Shaping a nanobody against VirG

The target was the two-component response regulator VirG from Tritonibacter multivorans: MAHVLVLEDDPGLRLVFAEALRRQGDRVDAVGSCAEAIAYLRCVCPSLVVLDLKIGSELSLSVADYAALRYPQLPVLCVTGCGMFAHGELFALSPNISCVLRKPVSIQDFRSTVQHMCTTLRCAAS

The starting binder was a nanobody of 114 residues: QVQLVESGGGLVQVGGSLRLSCVVSGSIPSLYLIGWYRQAPGKRREMVADIYMDGYTEYAGSVKGRFTISRDNAKKTSYLQMNNVKPEDTGVYYCRLLSLRVYWGQGTQVTVSS

Folding the sequences together gives this model.
Amino acid sequence: MAHVLVLEDDPGLRLVFAEALRRQGDRVDAVGSCAEAIAYLRCVCPSLVVLDLKIGSELSLSVADYAALRYPQLPVLCVTGCGMFAHGELFALSPNISCVLRKPVSIQDFRSTVQHMCTTLRCAAS
Amino acid sequence: QVQLVESGGGLVQVGGSLRLSCVVSGSIPSLYLIGWYRQAPGKRREMVADIYMDGYTEYAGSVKGRFTISRDNAKKTSYLQMNNVKPEDTGVYYCRLLSLRVYWGQGTQVTVSS
């Protein structure tokens, strides 16, 4: 059972992502803002962060930066509709970004990617 | 104001077929996930079938191969085709929508008689 933090500002997509993961047995906490995500990460190290790169009018780079500083081994799945970056550039945004999915995301691909990352990558406290 | 209205429930003989409809009305941006749940007397409400915006479907094991969920995005409608019904399919069937939040319909009764 993985603990997944989902950062997604679209409330419907946030609910669908959480539902899809919970159906495969994951514990999911879902938040709609970068501030909420950072508050969560101050207290809890999840197994994986699902990070929408664009949250409202801002980029969620502050969340990626905080995760990299606080938990250097915490894997991040970047899910984005933003065309601002080429695929390889997204991996350069944070050392914790281990996989990238572009919107619109197949639910089947989303679930399998999360499952794979949670079984092969692990959060470790130093 | 979002409303989900189920229709098509009623009496059906064992081995028969029934088609349920769920119409979503109101101003709503996206129909991410539409599903059907059911509740028999004395039991908890259980998932029957789900259909995601991309057309991906999931079914409870007890109905797989007998029930088919579909959606018509233009009509904001989901259908549950129930074939080869069994007595254990008796219950109140609820439409569920994930969009801005979780929405539920009022339910429609399905009764399978021998």

The site comprised helical target residues from Pro11 to Arg23 and from Ile107 to Arg111, with Asp10, Val105 and Ser106 in loops. Numbering is sequential along each chain, not by antibody convention. All structures and binding outcomes were computed, not measured. Each step mutated the binder and compared it with the baseline, the best design so far.

The first step, Asp54Ile, replaced a CDR2 residue that hydrogen-bonded to the backbone of target Ile107. Predicted binding worsened. No reliable bound arrangement emerged, perhaps because a hydrocarbon side chain cannot make that bond.

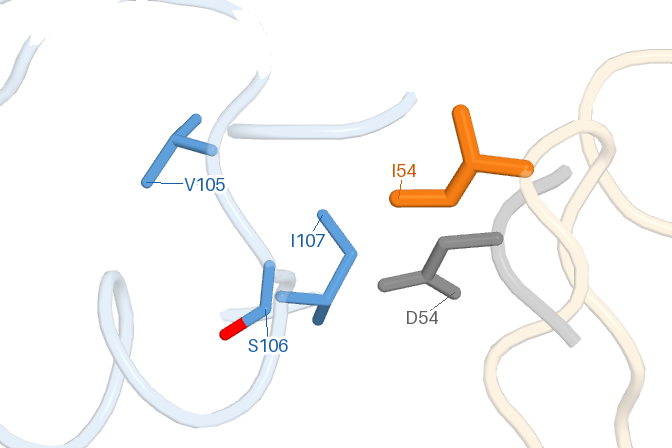
Asp54Ile beside target Val105, Ser106 and Ile107, with the old side chain gray, the new one orange and target residues blue. These views use one predicted model apiece and draw its polar contacts as dashes; the text goes by what most predictions agree on, which may be fewer bonds.

Leu33His changed a CDR1 residue that only grazed target Glu19. The variant was expected to bind less tightly than the baseline. Its placement was uncertain, and so faint an original contact did not explain the loss.

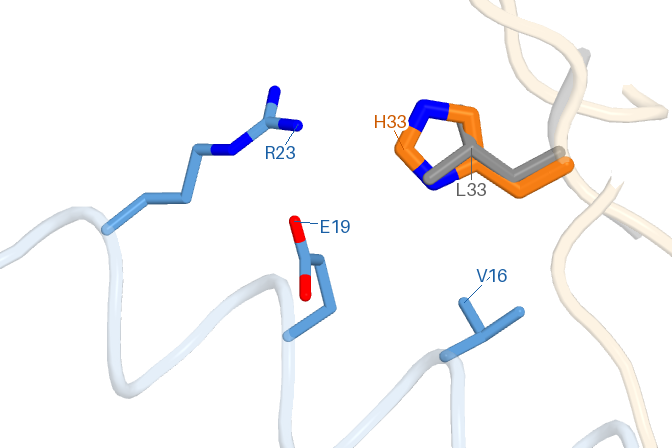
Leu33His, overlaid on the earlier design's pose, with target Val16, Glu19 and Arg23.

Met53Tyr altered a CDR2 residue with no consistent target contact. It left the nanobody a far stronger predicted binder and became the baseline. Tyr53 lay against target Leu13, Val16 and Ile107 and hydrogen-bonded to the backbone of Val105, while binder Asp54 gained packing against Ile107. Tyrosine probably suited this spot because its ring covered nonpolar surface while its hydroxyl could reach a polar backbone group.

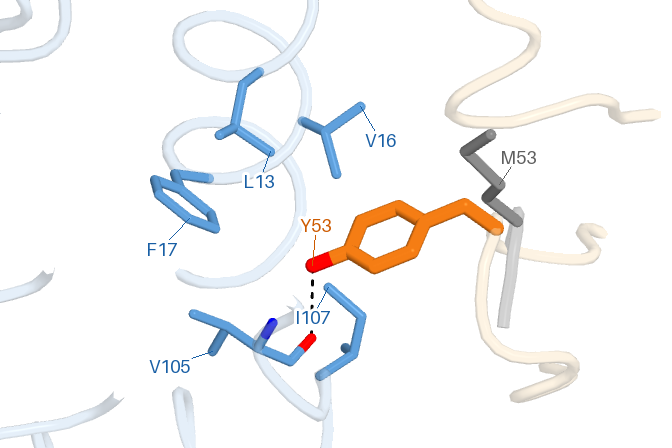
Met53Tyr with target Leu13, Val16, Phe17, Val105 and Ile107.

Tyr32Arg replaced a CDR1 ring that hydrogen-bonded to target Asp10 and rested against Asp10, Gly12, Leu13 and Val16. Here modelled binding weakened. Arginine formed a salt bridge with Asp10 and still touched Gly12 and Val16, but lost the packing against Asp10 and Leu13. The charge pair apparently could not repay the loss of the ring's broad contact.

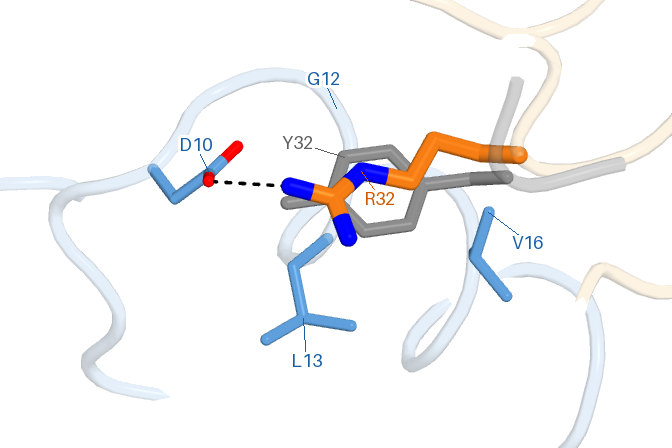
Tyr32Arg with target Asp10, Gly12, Leu13 and Val16.

Leu100Asp changed a CDR3 residue that brushed target Pro11, Gly12 and Leu15. The variant was predicted to bind more tightly and was carried forward. Aspartate made the same faint contacts, and binder Ser99 lost its backbone hydrogen bond to Gly12, so the contacts did not account for the gain.

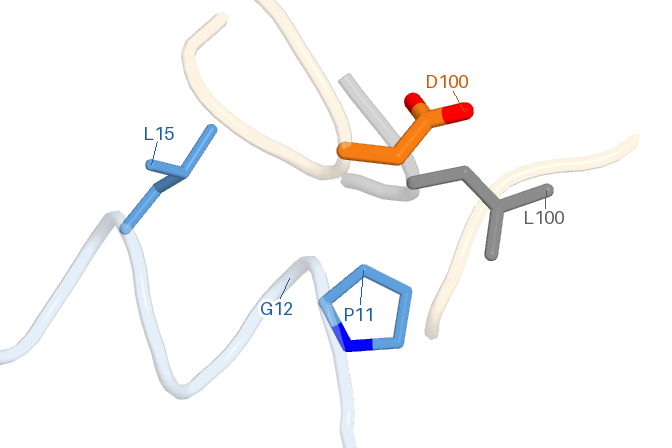
Leu100Asp with target Pro11, Gly12 and Leu15.

Arg101Gly removed a CDR3 side chain that scarcely met target Leu15. It left about as good a predicted binder, and the baseline stood. Glycine remained marginally in touch with Leu15, and binder Tyr56 gained a hydrogen bond to target Arg111. The arginine had probably contributed little.

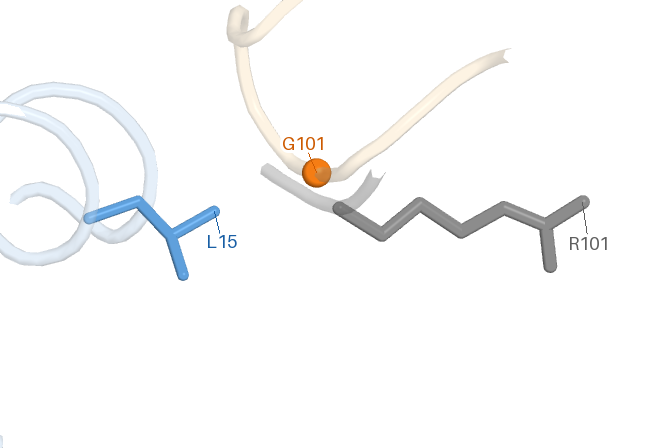
Arg101Gly with target Leu15.

Tyr53Gly removed the ring that contacted target Leu13, Val16, Ile107 and the Val105 backbone. Computed binding fell sharply. Glycine made no lasting contact; binder Tyr52 also lost its packing against target Ala20, and Asp54 and Tyr56 lost theirs against Ile107. The ring thus seemed to support its CDR2 neighbors too.

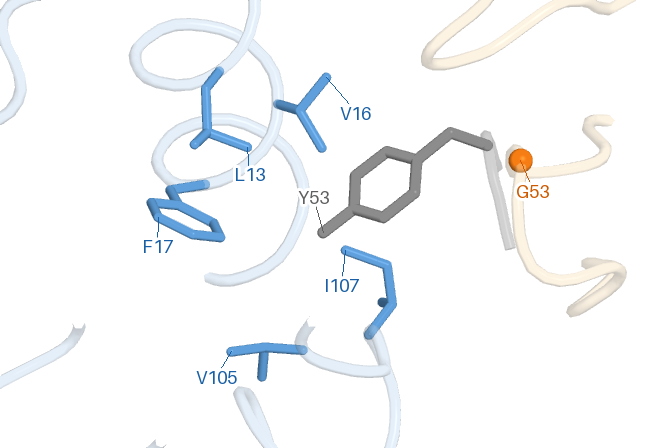
Tyr53Gly with target Leu13, Val16, Phe17, Val105 and Ile107.

Tyr53Ile put a branched hydrocarbon in place of the same ring. The variant was expected to bind far less tightly. Isoleucine found no stable contact, and binder Tyr52 and Asp54 again lost their packing against Ala20 and Ile107, respectively. Considered with methionine, this suggested that hydrophobicity was insufficient without tyrosine's shape or hydroxyl.

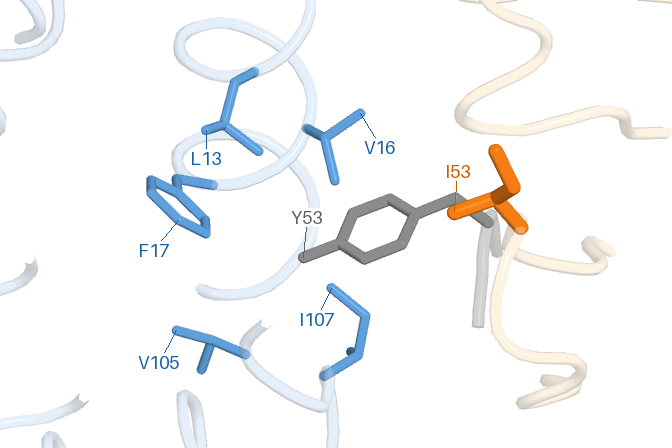
Tyr53Ile with target Leu13, Val16, Phe17, Val105 and Ile107.

Tyr56Arg replaced a CDR2 ring lying against target Ile107 and Gln108. It made the nanobody a much weaker predicted binder. Arginine lost both contacts and sat near target Arg111. Binder Tyr53 also lost contact with Val16, and Leu98 exchanged Glu19 for Gly12. Repulsion between the arginines probably compounded the missing packing.

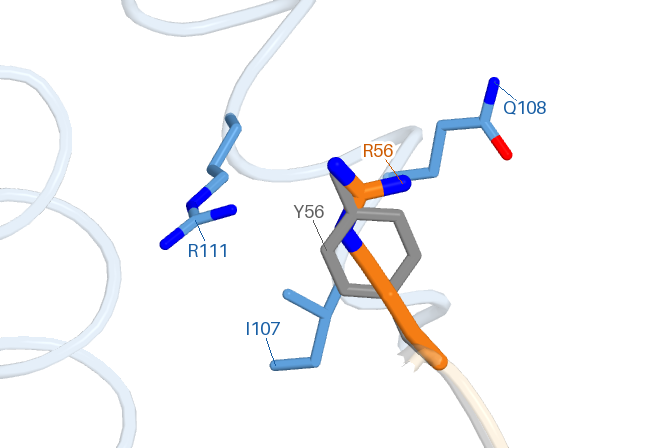
Tyr56Arg with target Ile107, Gln108 and Arg111.

Tyr56Ile substituted an uncharged side chain for that ring on Ile107 and Gln108. Predicted binding declined, though less steeply than with arginine. Isoleucine retained Gln108 but not Ile107, which suggested that it was too small to span both.

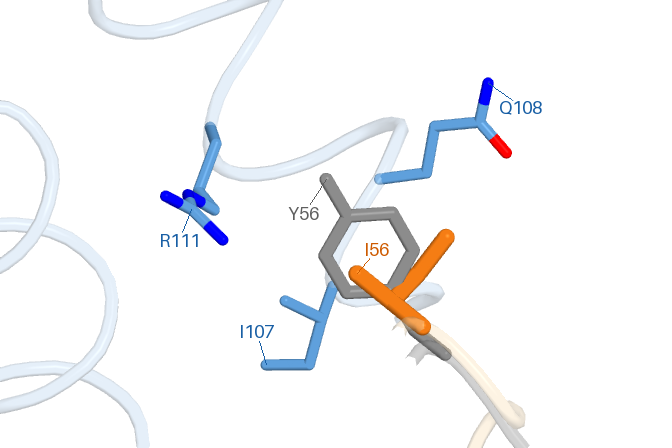
Tyr56Ile with target Ile107, Gln108 and Arg111.

Leu31Trp enlarged a CDR1 residue that rested on target Leu13. The variant was expected to bind about as well as the baseline and was not retained. Tryptophan kept Leu13 and reached target Pro104, but the added contact apparently mattered little.

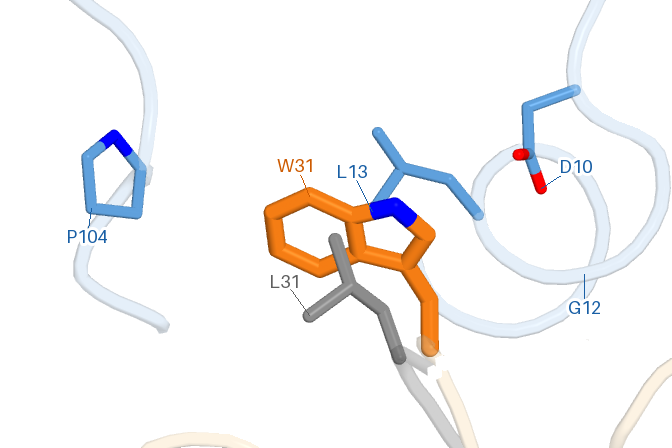
Leu31Trp with target Asp10, Gly12, Leu13 and Pro104.

Tyr52Arg replaced a CDR2 ring set against target Val16, Ala20 and Ile107. The result was a far weaker predicted binder. It could not be placed reliably on the target, plausibly because a charged group was poorly suited to this nonpolar patch.

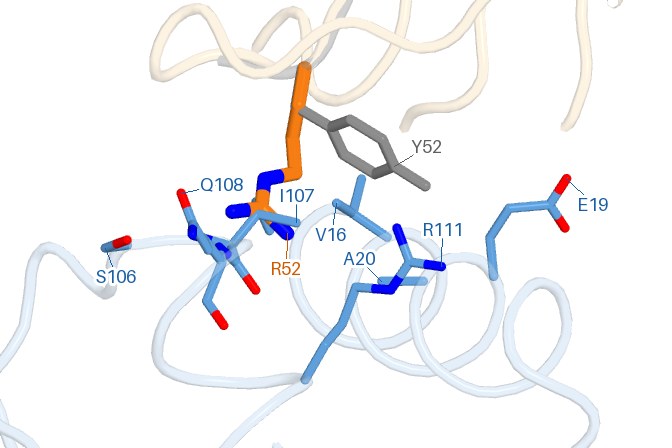
Tyr52Arg, overlaid on the earlier design's pose, with target Val16, Glu19, Ala20, Ser106, Ile107, Gln108 and Arg111.

Asp50Tyr changed the CDR2 residue that formed a salt bridge with target Arg23. Modelled binding deteriorated greatly. No dependable complex was obtained; the lost charge pair, the added bulk or both may have been responsible.

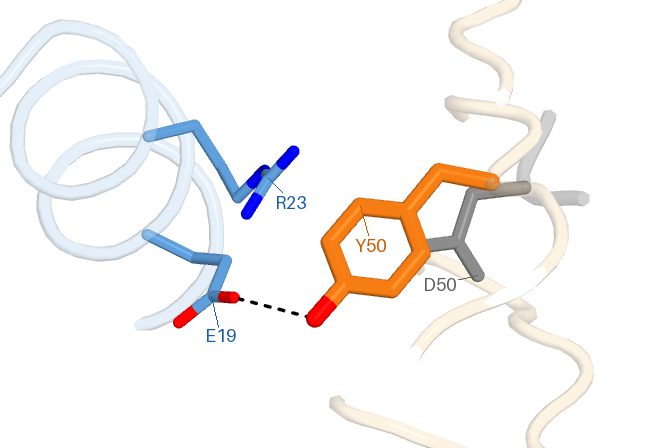
Asp50Tyr with target Glu19 and Arg23.

Leu31Gly removed the side chain resting on target Leu13. The variant was predicted to bind roughly as well, and the baseline was unchanged. Glycine only skimmed target Val16. Since neither enlarging nor removing the side chain mattered much, position 31 appeared peripheral.

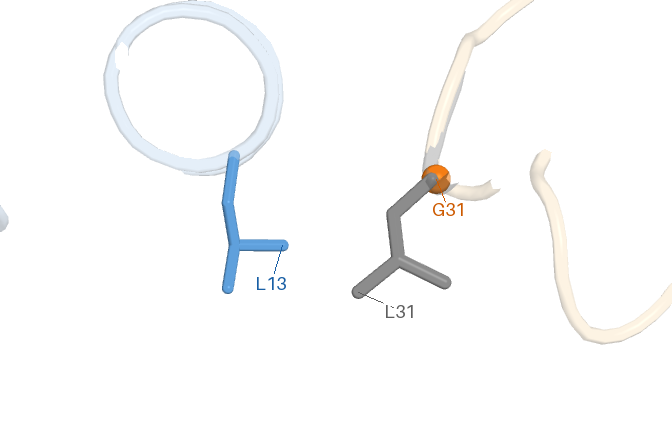
Leu31Gly with target Leu13.

Val102Glu altered a CDR3 residue that had no persistent target contact. It gave a stronger predicted binder, which became the baseline. Glutamate itself only grazed target Leu15. Elsewhere, binder Tyr56 gained a hydrogen bond to Arg111, Ser99 recovered its backbone bond to Gly12, and Glu58 traded its salt bridge with Arg23 for packing. The benefit may have been indirect, although the Tyr56 bond had also appeared in Arg101Gly without a predicted gain.

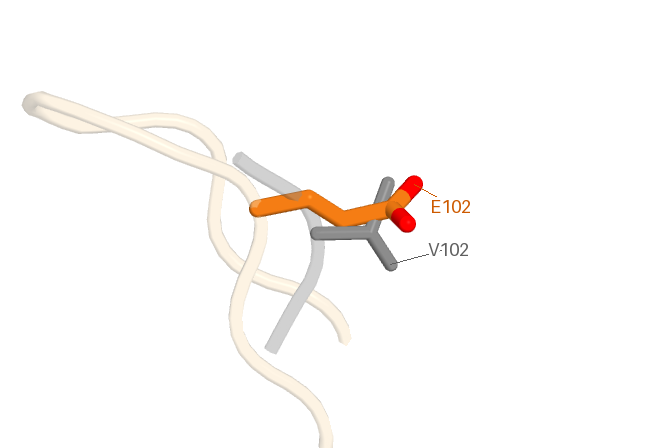
Val102Glu, with no target residue near enough to be drawn.

Pro29Ser changed a CDR1 residue that made no regular contact with the target. Computed binding held about level, and the mutation was not kept. Serine likewise stayed clear of the interface, suggesting that the loop did not need proline's rigidity.

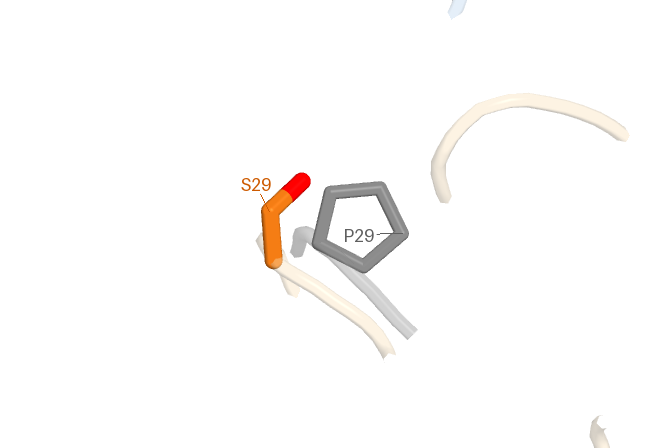
Pro29Ser, with no target residue within drawing range.

Tyr56Leu replaced the ring that now lay against target Ile107 and Gln108 and hydrogen-bonded to Arg111. The variant was expected to bind less tightly. Leucine kept only Ile107, while binder Leu33 gained packing against Glu19 and Glu58 returned from packing to its salt bridge with Arg23. Like isoleucine, leucine seemed unable to cover what the ring had covered.

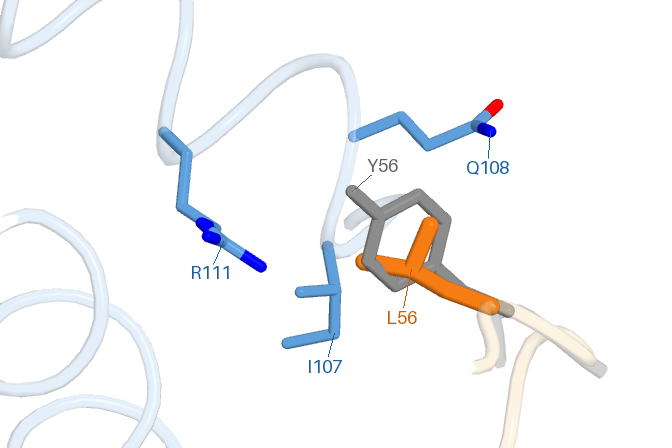
Tyr56Leu with target Ile107, Gln108 and Arg111.

The best design combined Met53Tyr, Leu100Asp and Val102Glu. It was predicted to bind far better than the starting nanobody, through a confidently modelled interface.

Its sequence was: QVQLVESGGGLVQVGGSLRLSCVVSGSIPSLYLIGWYRQAPGKRREMVADIYYDGYTEYAGSVKGRFTISRDNAKKTSYLQMNNVKPEDTGVYYCRLLSDREYWGQGTQVTVSS

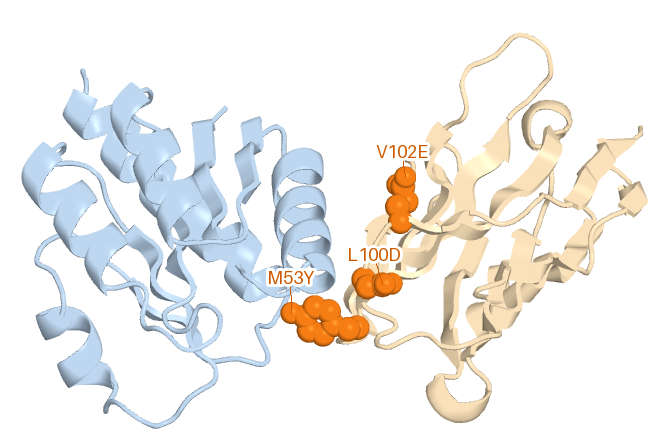
The final complex, with the target pale blue, the binder pale orange and side chains that differ from the start as orange spheres.

The predictions favored tyrosines at binder positions 32, 52, 53 and 56, covering the largely nonpolar surface around target Leu13, Val16, Ala20 and Ile107. Those at 32, 53 and 56 also hydrogen-bonded to Asp10, the Val105 backbone and Arg111, respectively. Aspartate was preferred at 50, paired with target Arg23, and at 54, bonded to the Ile107 backbone. Binder Glu58 and Arg96 formed salt bridges with Arg111 and Glu19, and Leu98 covered Leu15, Val16 and Glu19, but these positions were not varied.

At the margins, the predictions favored acidic residues at 100 and 102 and leucine over histidine at 33, for reasons the contacts left unclear, while positions 29, 31 and 101 tolerated the changes tried. They argued against arginine in place of the interface tyrosines, smaller nonpolar side chains at 53 or 56, and hydrophobic replacements for Asp50 or Asp54.